The target was a nucleotidyl transferase AbiEii/AbiGii toxin family protein from Verrucomicrobiota; the sequence shown may be one domain of it. The binder was an 85-residue minibinder. Nothing here was tested at the bench: the structures, and every effect on binding, are a model's predictions.

Target sequence: MKLHSLEAVFRALNEAGVRYLVAGGVAVIAHGYVRFTQDLDLVIALDEPNAREAMKTLGRLGYQPRIPVKAEQFADAATRESWIREKQMLVFQLVSNAHPTVAIDVFVREPFDFEKEQRNAVRHELAPGVIVPVISLETLLRLKREANRPHDQQDIRMLTRQRSGTDLP

Starting binder sequence: DDDDDDKKKYAKKVEKKAEKFVREHVKELKKRHRDGEIDDDEFEEDAEEYLEAVRLAARFQLGDAKFSKKLFEKLKKSLKEFLAN

Modelled complex:
Amino acid sequence: MKLHSLEAVFRALNEAGVRYLVAGGVAVIAHGYVRFTQDLDLVIALDEPNAREAMKTLGRLGYQPRIPVKAEQFADAATRESWIREKQMLVFQLVSNAHPTVAIDVFVREPFDFEKEQRNAVRHELAPGVIVPVISLETLLRLKREANRPHDQQDIRMLTRQRSGTDLP
Amino acid sequence: DDDDDDKKKYAKKVEKKAEKFVREHVKELKKRHRDGEIDDDEFEEDAEEYLEAVRLAARFQLGDAKFSKKLFEKLKKSLKEFLAN
Repeated sequence: MKLHSLEAVFRALNEAGVRYLVAGGVAVIAHGYVRFTQDLDLVIALDEPNAREAMKTLGRLGYQPRIPVKAEQFADAATRESWIREKQMLVFQLVSNAHPTVAIDVFVREPFDFEKEQRNAVRHELAPGVIVPVISLETLLRLKREANRPHDQQDIRMLTRQRSGTDLP
Repeated sequence: DDDDDDKKKYAKKVEKKAEKFVREHVKELKKRHRDGEIDDDEFEEDAEEYLEAVRLAARFQLGDAKFSKKLFEKLKKSLKEFLAN
């Protein structure tokens, strides 16, 4: 996962005014557990204007859906519900030839109250003027406990061990 | 003035934590390579991608692109030394 591609994605989302939160492996890294990750996991506010702007913005960076649908279809709530029901979709995956080291996974449902979590998010300046909102450690741990895969269990162990005592900022 | 001292202490903690993570990750990569799970090219790619993850983590924790680049280069050198053994 190349840092310059992440910076480009976050800069573009911020400049477009897209409301998003970083989750998954990048959030694990941001909370202090250094590990390999290839996907950028995003939770976005799923109102139609925000979802449409997110897809337009990612499209300008060369991102295309991995499945044979149009990215703009993601903005329609009934379409997302059909994808959840018919494809058992958890994330909407996008890939770019311009940014091949950063696949993007967008949650098809809000896994938490977005506005509440946005107020609790940890904000990082990844580059000059590039502010990245990351879900809180509490929410990150909760999502991993719910998923409960072996790598989620490892992430929980490492995140909680590092948070006990002197390892925090 | 006091903020500068706190940042230096925190940066040293991040550096030590990153060095430990690199050592542990390289040990696991060496095991997978020895066991035939990854070949030489996969080993080098995975090690480089892990160093990029360390650089990303330092950028998130310190917000200092110059420091995170210095840390990355230091860890890359340490990785080459581990691979030589």

## Mutant 1: positions 13 and 60

The mutations were K to L at position 13 (helix 1) and F to H at position 60 (helix 2). The pair underperformed the starting design in silico by a wide margin, so the start remained the running best. Binder K13 had no steady contact to lose. Binder F60 had lain against target V26, A30, H124, L126 and V132, with its backbone hydrogen-bonded to target H124. The mutant gave no reliable placement on the target. Histidine's polar ring probably suits these largely nonpolar neighbours less well than phenylalanine.

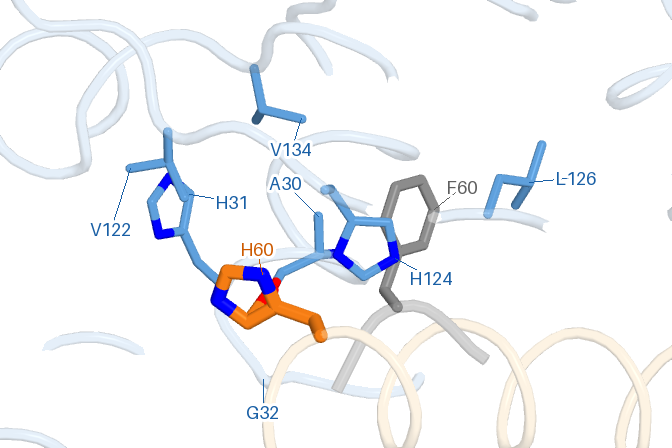
F to H at binder position 60, near target A30, H124 and L126; the old side chain is gray, the new one orange and the target's residues blue. Dashes in these pictures mark polar contacts in a single prediction; the description keeps to bonds found in a majority of the models.

## Mutant 2: positions 17 and 60

This mutant combined K to L at position 17 (helix 1) with F to V at position 60. It was predicted to diminish binding, and the running best did not change. The side chain of binder K17 had hydrogen-bonded to the backbone of target D167, which leucine cannot do. Valine is nonpolar but much smaller than phenylalanine, so it may have filled less of the space beside target L126 and V132. The model could not place this complex dependably, and the two effects cannot be separated.

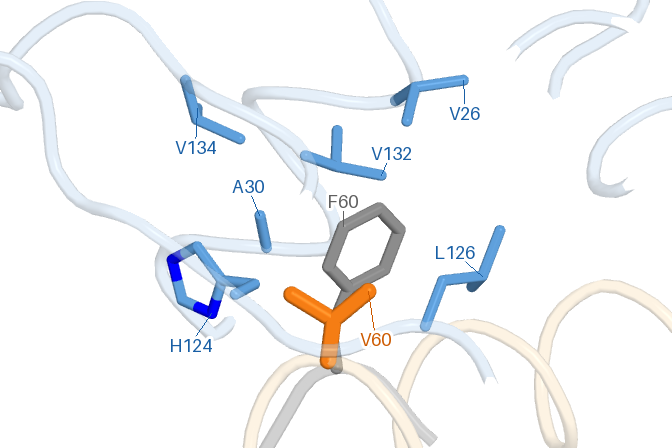
F to V at binder position 60, near target V26, L126 and V132.

## Mutant 3: positions 57 and 60

Two helix 2 mutations, A to M at position 57 and F to W at position 60, were expected to hurt binding, and the running best was kept. Binder A57 had only grazed target I29 and V34, while F60 held the contacts described above. With both side chains enlarged, the predicted placement became unreliable. Tryptophan is aromatic like phenylalanine but bulkier, so crowding is a plausible cause, though A57M may have contributed.

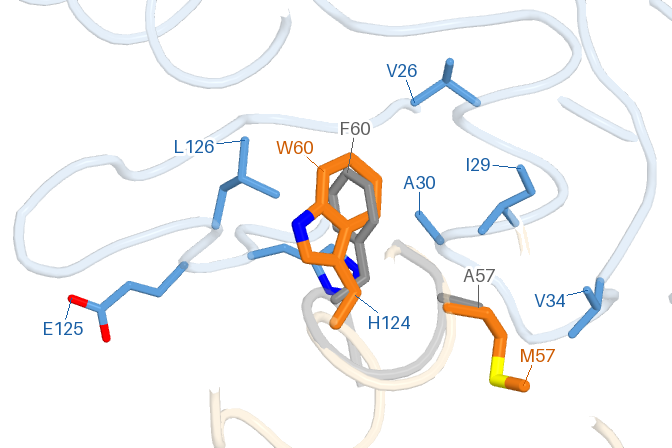
F to W at position 60 and A to M at position 57 of the binder, near target V26, I29, V34 and H124.

## Mutant 4: positions 6 and 17

Here D to R at position 6 and K to R at position 17, both in helix 1, outperformed the start in silico and became the running best. Binder position 6 had no steady target contact before or after. At position 17, the lysine's hydrogen bond to the backbone of target D167 disappeared, and the arginine merely brushed target G32 and V34. Elsewhere, binder Y50 gained contact with target F36. These changes do not clearly explain the gain.

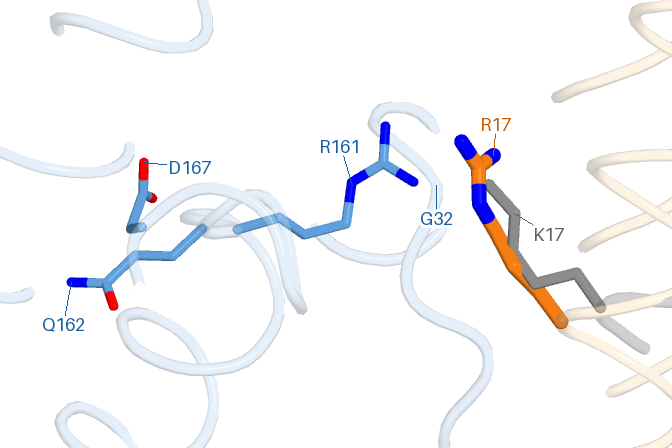
K to R at binder position 17, near target G32, R161, Q162 and D167.

## Mutant 5: positions 21 and 59

With F to M at position 21 (helix 1) and R to M at position 59 (helix 2), the modelled interaction was about as strong as before, and the mutations were not carried forward. Binder F21 had touched target V34, R35 and F36; M21 kept V34 and reached T166, D167 and L168. Binder R59 had formed a salt bridge with target E7 and a side-chain hydrogen bond to the backbone of L126. M59 lost both but lay against L3 and L126. The binder also shifted, and new contacts by K13 and V14 with target P169 may have offset the losses.

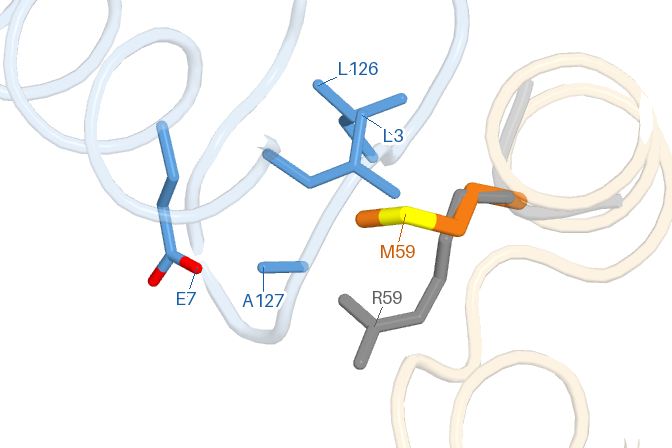
R to M at binder position 59, near target L3, E7 and L126.

## Mutant 6: positions 17 and 63

R to G at position 17 and G to H at position 63, in the loop after helix 2, weakened the modelled interaction; the running best stood. Binder R17 had made only slight contact with target G32 and V34, and G17 made none that was steady. H63, by contrast, gained contact with target H124, where G63 had just skimmed E125. The added contact did not compensate. Losing arginine's positive charge may have mattered, but the contacts do not settle it.

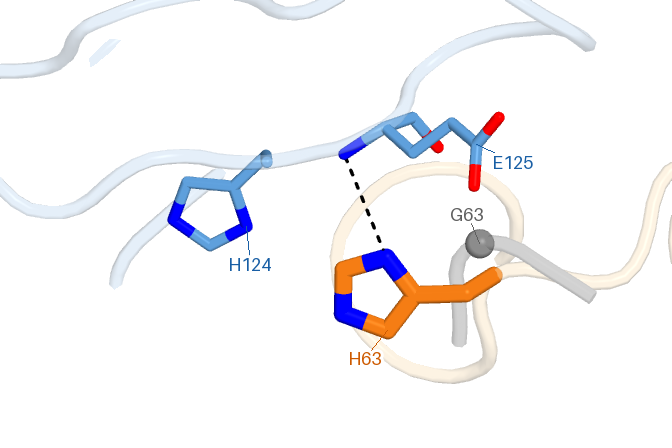
G to H at binder position 63, near target H124 and E125.

## Mutant 7: positions 56 and 59

L to F at position 56 and R to S at position 59, both in helix 2, were predicted to diminish binding severely, and neither was kept. Binder L56 had rested against target L6. Binder R59 had touched L3, paired with E7 and hydrogen-bonded to the backbone of L126. No dependable placement remained. Serine is short and uncharged, so it could not replace the salt bridge, but the larger F56 may share the blame.

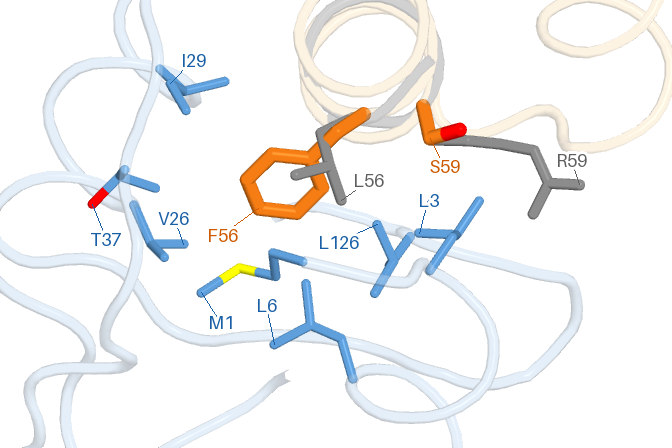
L to F at position 56 and R to S at position 59 of the binder, near target L3, L6 and L126.

## Mutant 8: positions 53 and 61

The helix 2 mutations A to I at position 53 and Q to L at position 61 were predicted to boost binding, and this mutant became the running best. Binder I53 kept the contact with target F36 and added I29. Q61 had hydrogen-bonded through its side chain to the backbone of I29; L61 gave that up but lay against A30 as well as G32. More nonpolar surface against nonpolar target residues is a likely reason, without showing which mutation mattered more.

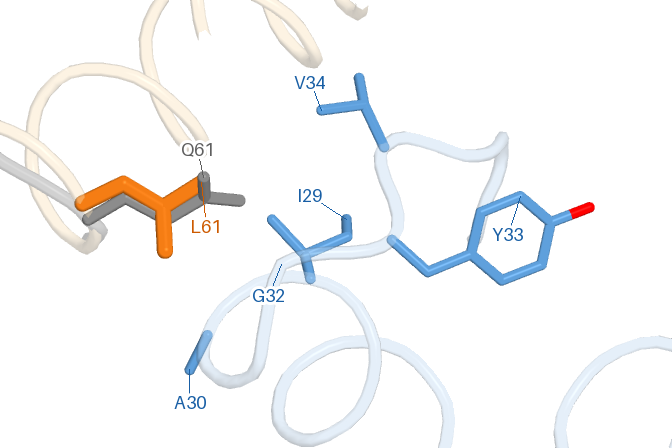
Q to L at binder position 61, near target I29, A30 and G32.

## Mutant 9: positions 46 and 49

D to Y at position 46 and E to M at position 49, both in helix 2, left predicted binding essentially unchanged, and the running best was retained. Binder position 46 had no steady target contact with either residue. M49 lay more firmly against target F36 than E49 had, as expected of a nonpolar side chain beside an aromatic one. Binder K20 also came close to target R161, and this meeting of like charges may have cancelled the benefit.

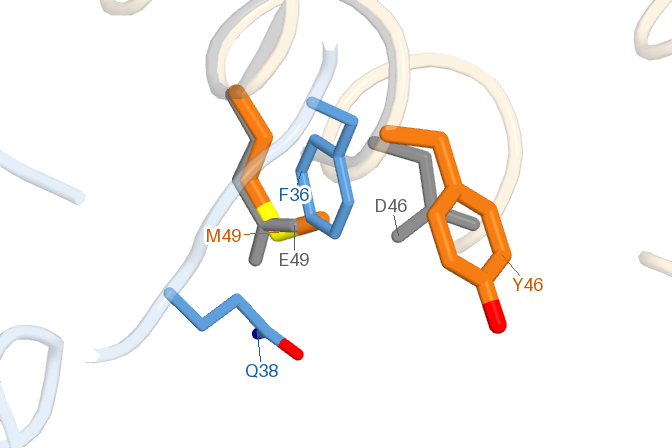
E to M at position 49 and D to Y at position 46 of the binder, near target F36 and Q38.

## Mutant 10: positions 52 and 60

This mutant carried E to D at position 52 and F to H at position 60, both in helix 2. It underperformed by a wide margin in silico and was set aside. Binder E52 had touched target K2 and hydrogen-bonded through its side chain to the backbone of L3. Aspartate keeps the negative charge but is shorter, so it may not reach as well. F60's contacts were at stake too, and the complex lost its reliable placement.

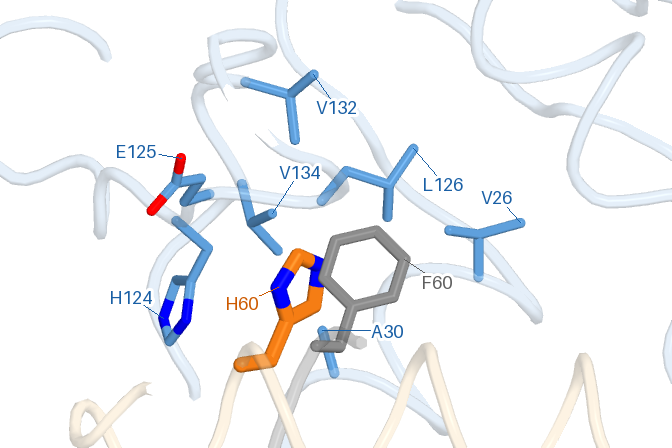
F to H at binder position 60, near target V26, H124, L126 and V132.

## Mutant 11: positions 50 and 60

Y to K at position 50 and F to T at position 60, both in helix 2, were expected to hurt binding, and the running best stayed in place. Binder K50 still touched target F36. T60 kept the backbone hydrogen bond to H124 and contact with A30 and H124, but lost V26, L126 and V132. Threonine is smaller and more polar, which fits that loss. Binder L56 gained V26 and I29, while R17 lost Q162.

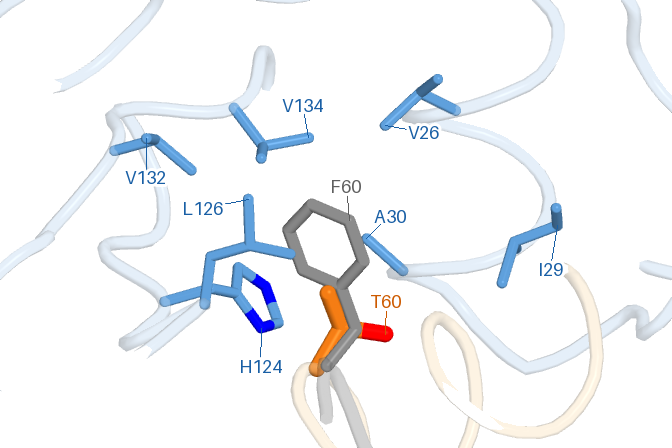
F to T at binder position 60, near target V26, A30, H124, L126 and V132.

## Mutant 12: positions 48 and 53

With E to Y at position 48 and I to N at position 53, both in helix 2, the modelled interaction got weaker, and the mutations were dropped. Binder position 48 had no steady target contact either way. N53 gained side-chain hydrogen bonds to the backbones of target R35 and T37 and stayed against F36, but lost I29. Polar asparagine probably gave up useful nonpolar contact. Binder L61 also lost A30, and R17 lost Q162.

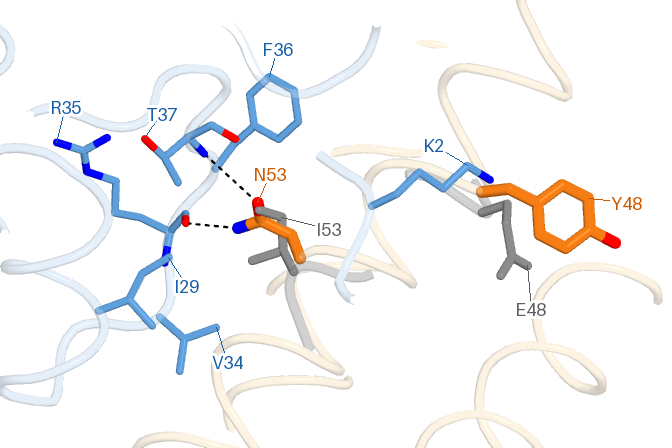
I to N at position 53 and E to Y at position 48 of the binder, near target I29, R35, F36 and T37.

## Mutant 13: positions 57 and 60

A to R at position 57 and F to A at position 60, both in helix 2, greatly weakened the modelled interaction, leaving the running best as it was. Binder A57 had lain against target V34, and F60 against its usual neighbours. The model no longer found a trustworthy placement. Alanine is far too small to replace phenylalanine's contacts, although the large, charged R57 could also have disrupted the fit.

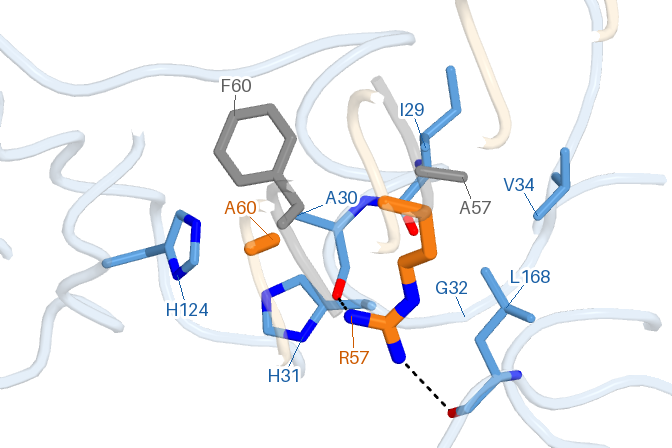
A to R at position 57 and F to A at position 60 of the binder, near target A30, V34 and H124.

## Mutant 14: positions 21 and 49

F to Q at position 21 and E to Q at position 49 underperformed in silico by a large margin, and the running best was unchanged. Binder Q21 touched target Y33 and V34 and hydrogen-bonded through its side chain to V34's backbone, but lost R35 and F36. Q49 made firmer contact with F36, while binder Y50 gained V34 and L56 gained I29. Glutamine's polarity may suit position 21 poorly, yet the contacts alone do not account for so large a drop.

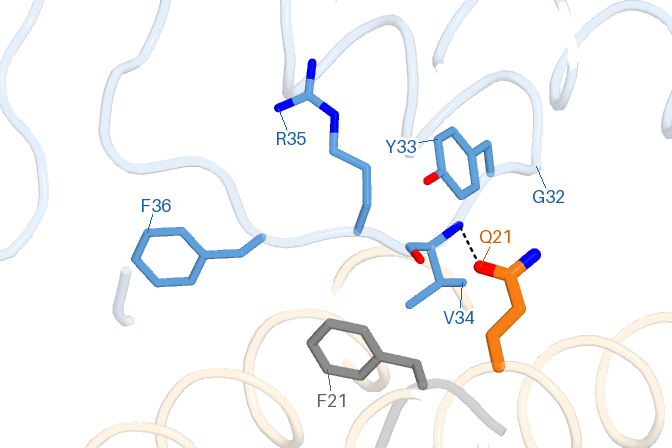
F to Q at binder position 21, near target Y33, V34, R35 and F36.

## Mutant 15: positions 22 and 25

The helix 1 mutations V to L at position 22 and H to E at position 25 outperformed the previous best in silico and were carried forward. Binder position 22 had no steady target contact before or after. H25 had only skimmed target F36, and E25 lost even that. Binder K20 came near target R161, an unfavourable pairing of like charges. The contacts therefore offer no explanation for the improvement.

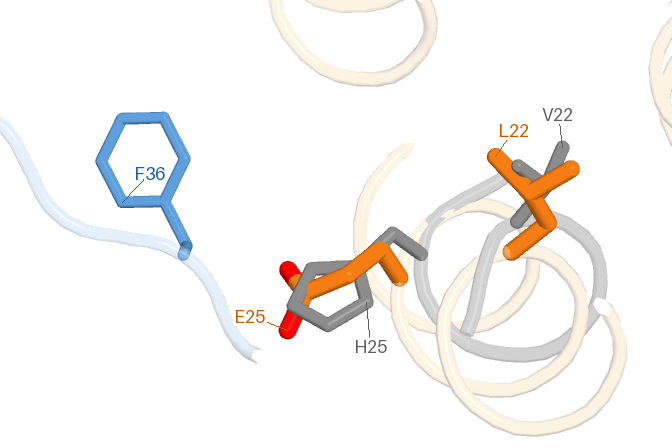
H to E at position 25 and V to L at position 22 of the binder, near target F36.

## Mutant 16: positions 10 and 79

Y to R at position 10 (helix 1) and L to Q at position 79 (helix 3) were predicted to boost binding, making this mutant the running best. Binder R10 stayed against target L168, as Y10 had been; arginine's long carbon chain can make such contact. Position 79 had no steady target contact with either residue. The unchanged contacts leave the source of the gain open.

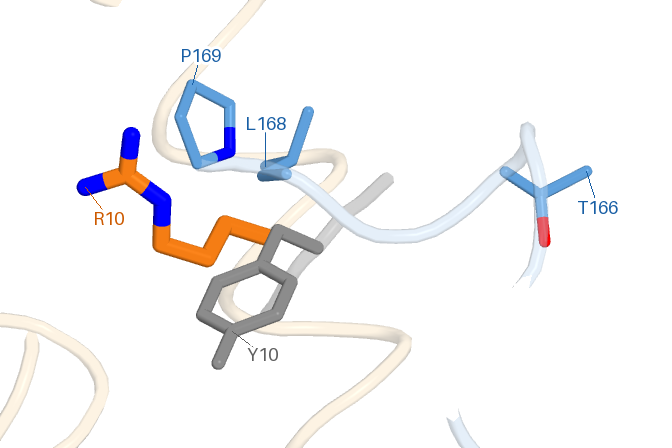
Y to R at binder position 10, near target T166, L168 and P169.

## Final design

Mutant 16 was the overall best, predicted to bind far better than the start. It carried D6R, Y10R, K17R, V22L, H25E, A53I, Q61L and L79Q.

Final binder sequence: DDDDDRKKKRAKKVEKRAEKFLREEVKELKKRHRDGEIDDDEFEEDAEEYLEIVRLAARFLLGDAKFSKKLFEKLKKSQKEFLAN

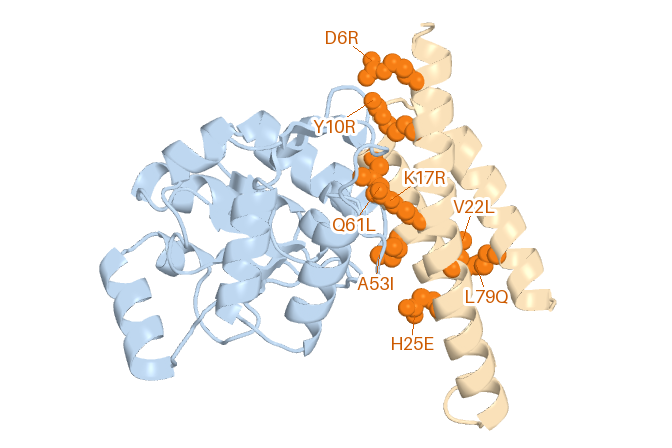
The whole final complex, with the target pale blue, the binder pale orange and the side chains that differ from the start shown as orange spheres.

## What this target wants from a binder

The predictions favor a binder whose second helix carries most of the interface. Position 60 gave the most consistent lesson: phenylalanine was preferred, and H, V, W, T and A all accompanied losses, though always alongside another mutation. Nonpolar side chains were favored at 53 and 61, against target I29, F36, A30 and G32; asparagine at 53 came with a loss despite new hydrogen bonds.

At position 59, arginine can pair with target E7, but methionine was tolerated in one combination, so the salt bridge was not shown to be essential. Position 21 seems to want a sizeable nonpolar side chain: methionine was tolerated, while glutamine accompanied a large loss. Small alanine at 57, leucine at 56 and glutamate at 52 are sensible to keep, though their replacements were never tested alone.

In helix 1, arginine was favored at 10 and 17. In the final model, R17 hydrogen-bonded through its side chain to the backbones of target G32 and Q162. The predictions advise against disturbing F60, and against judging a mutation by added contacts alone.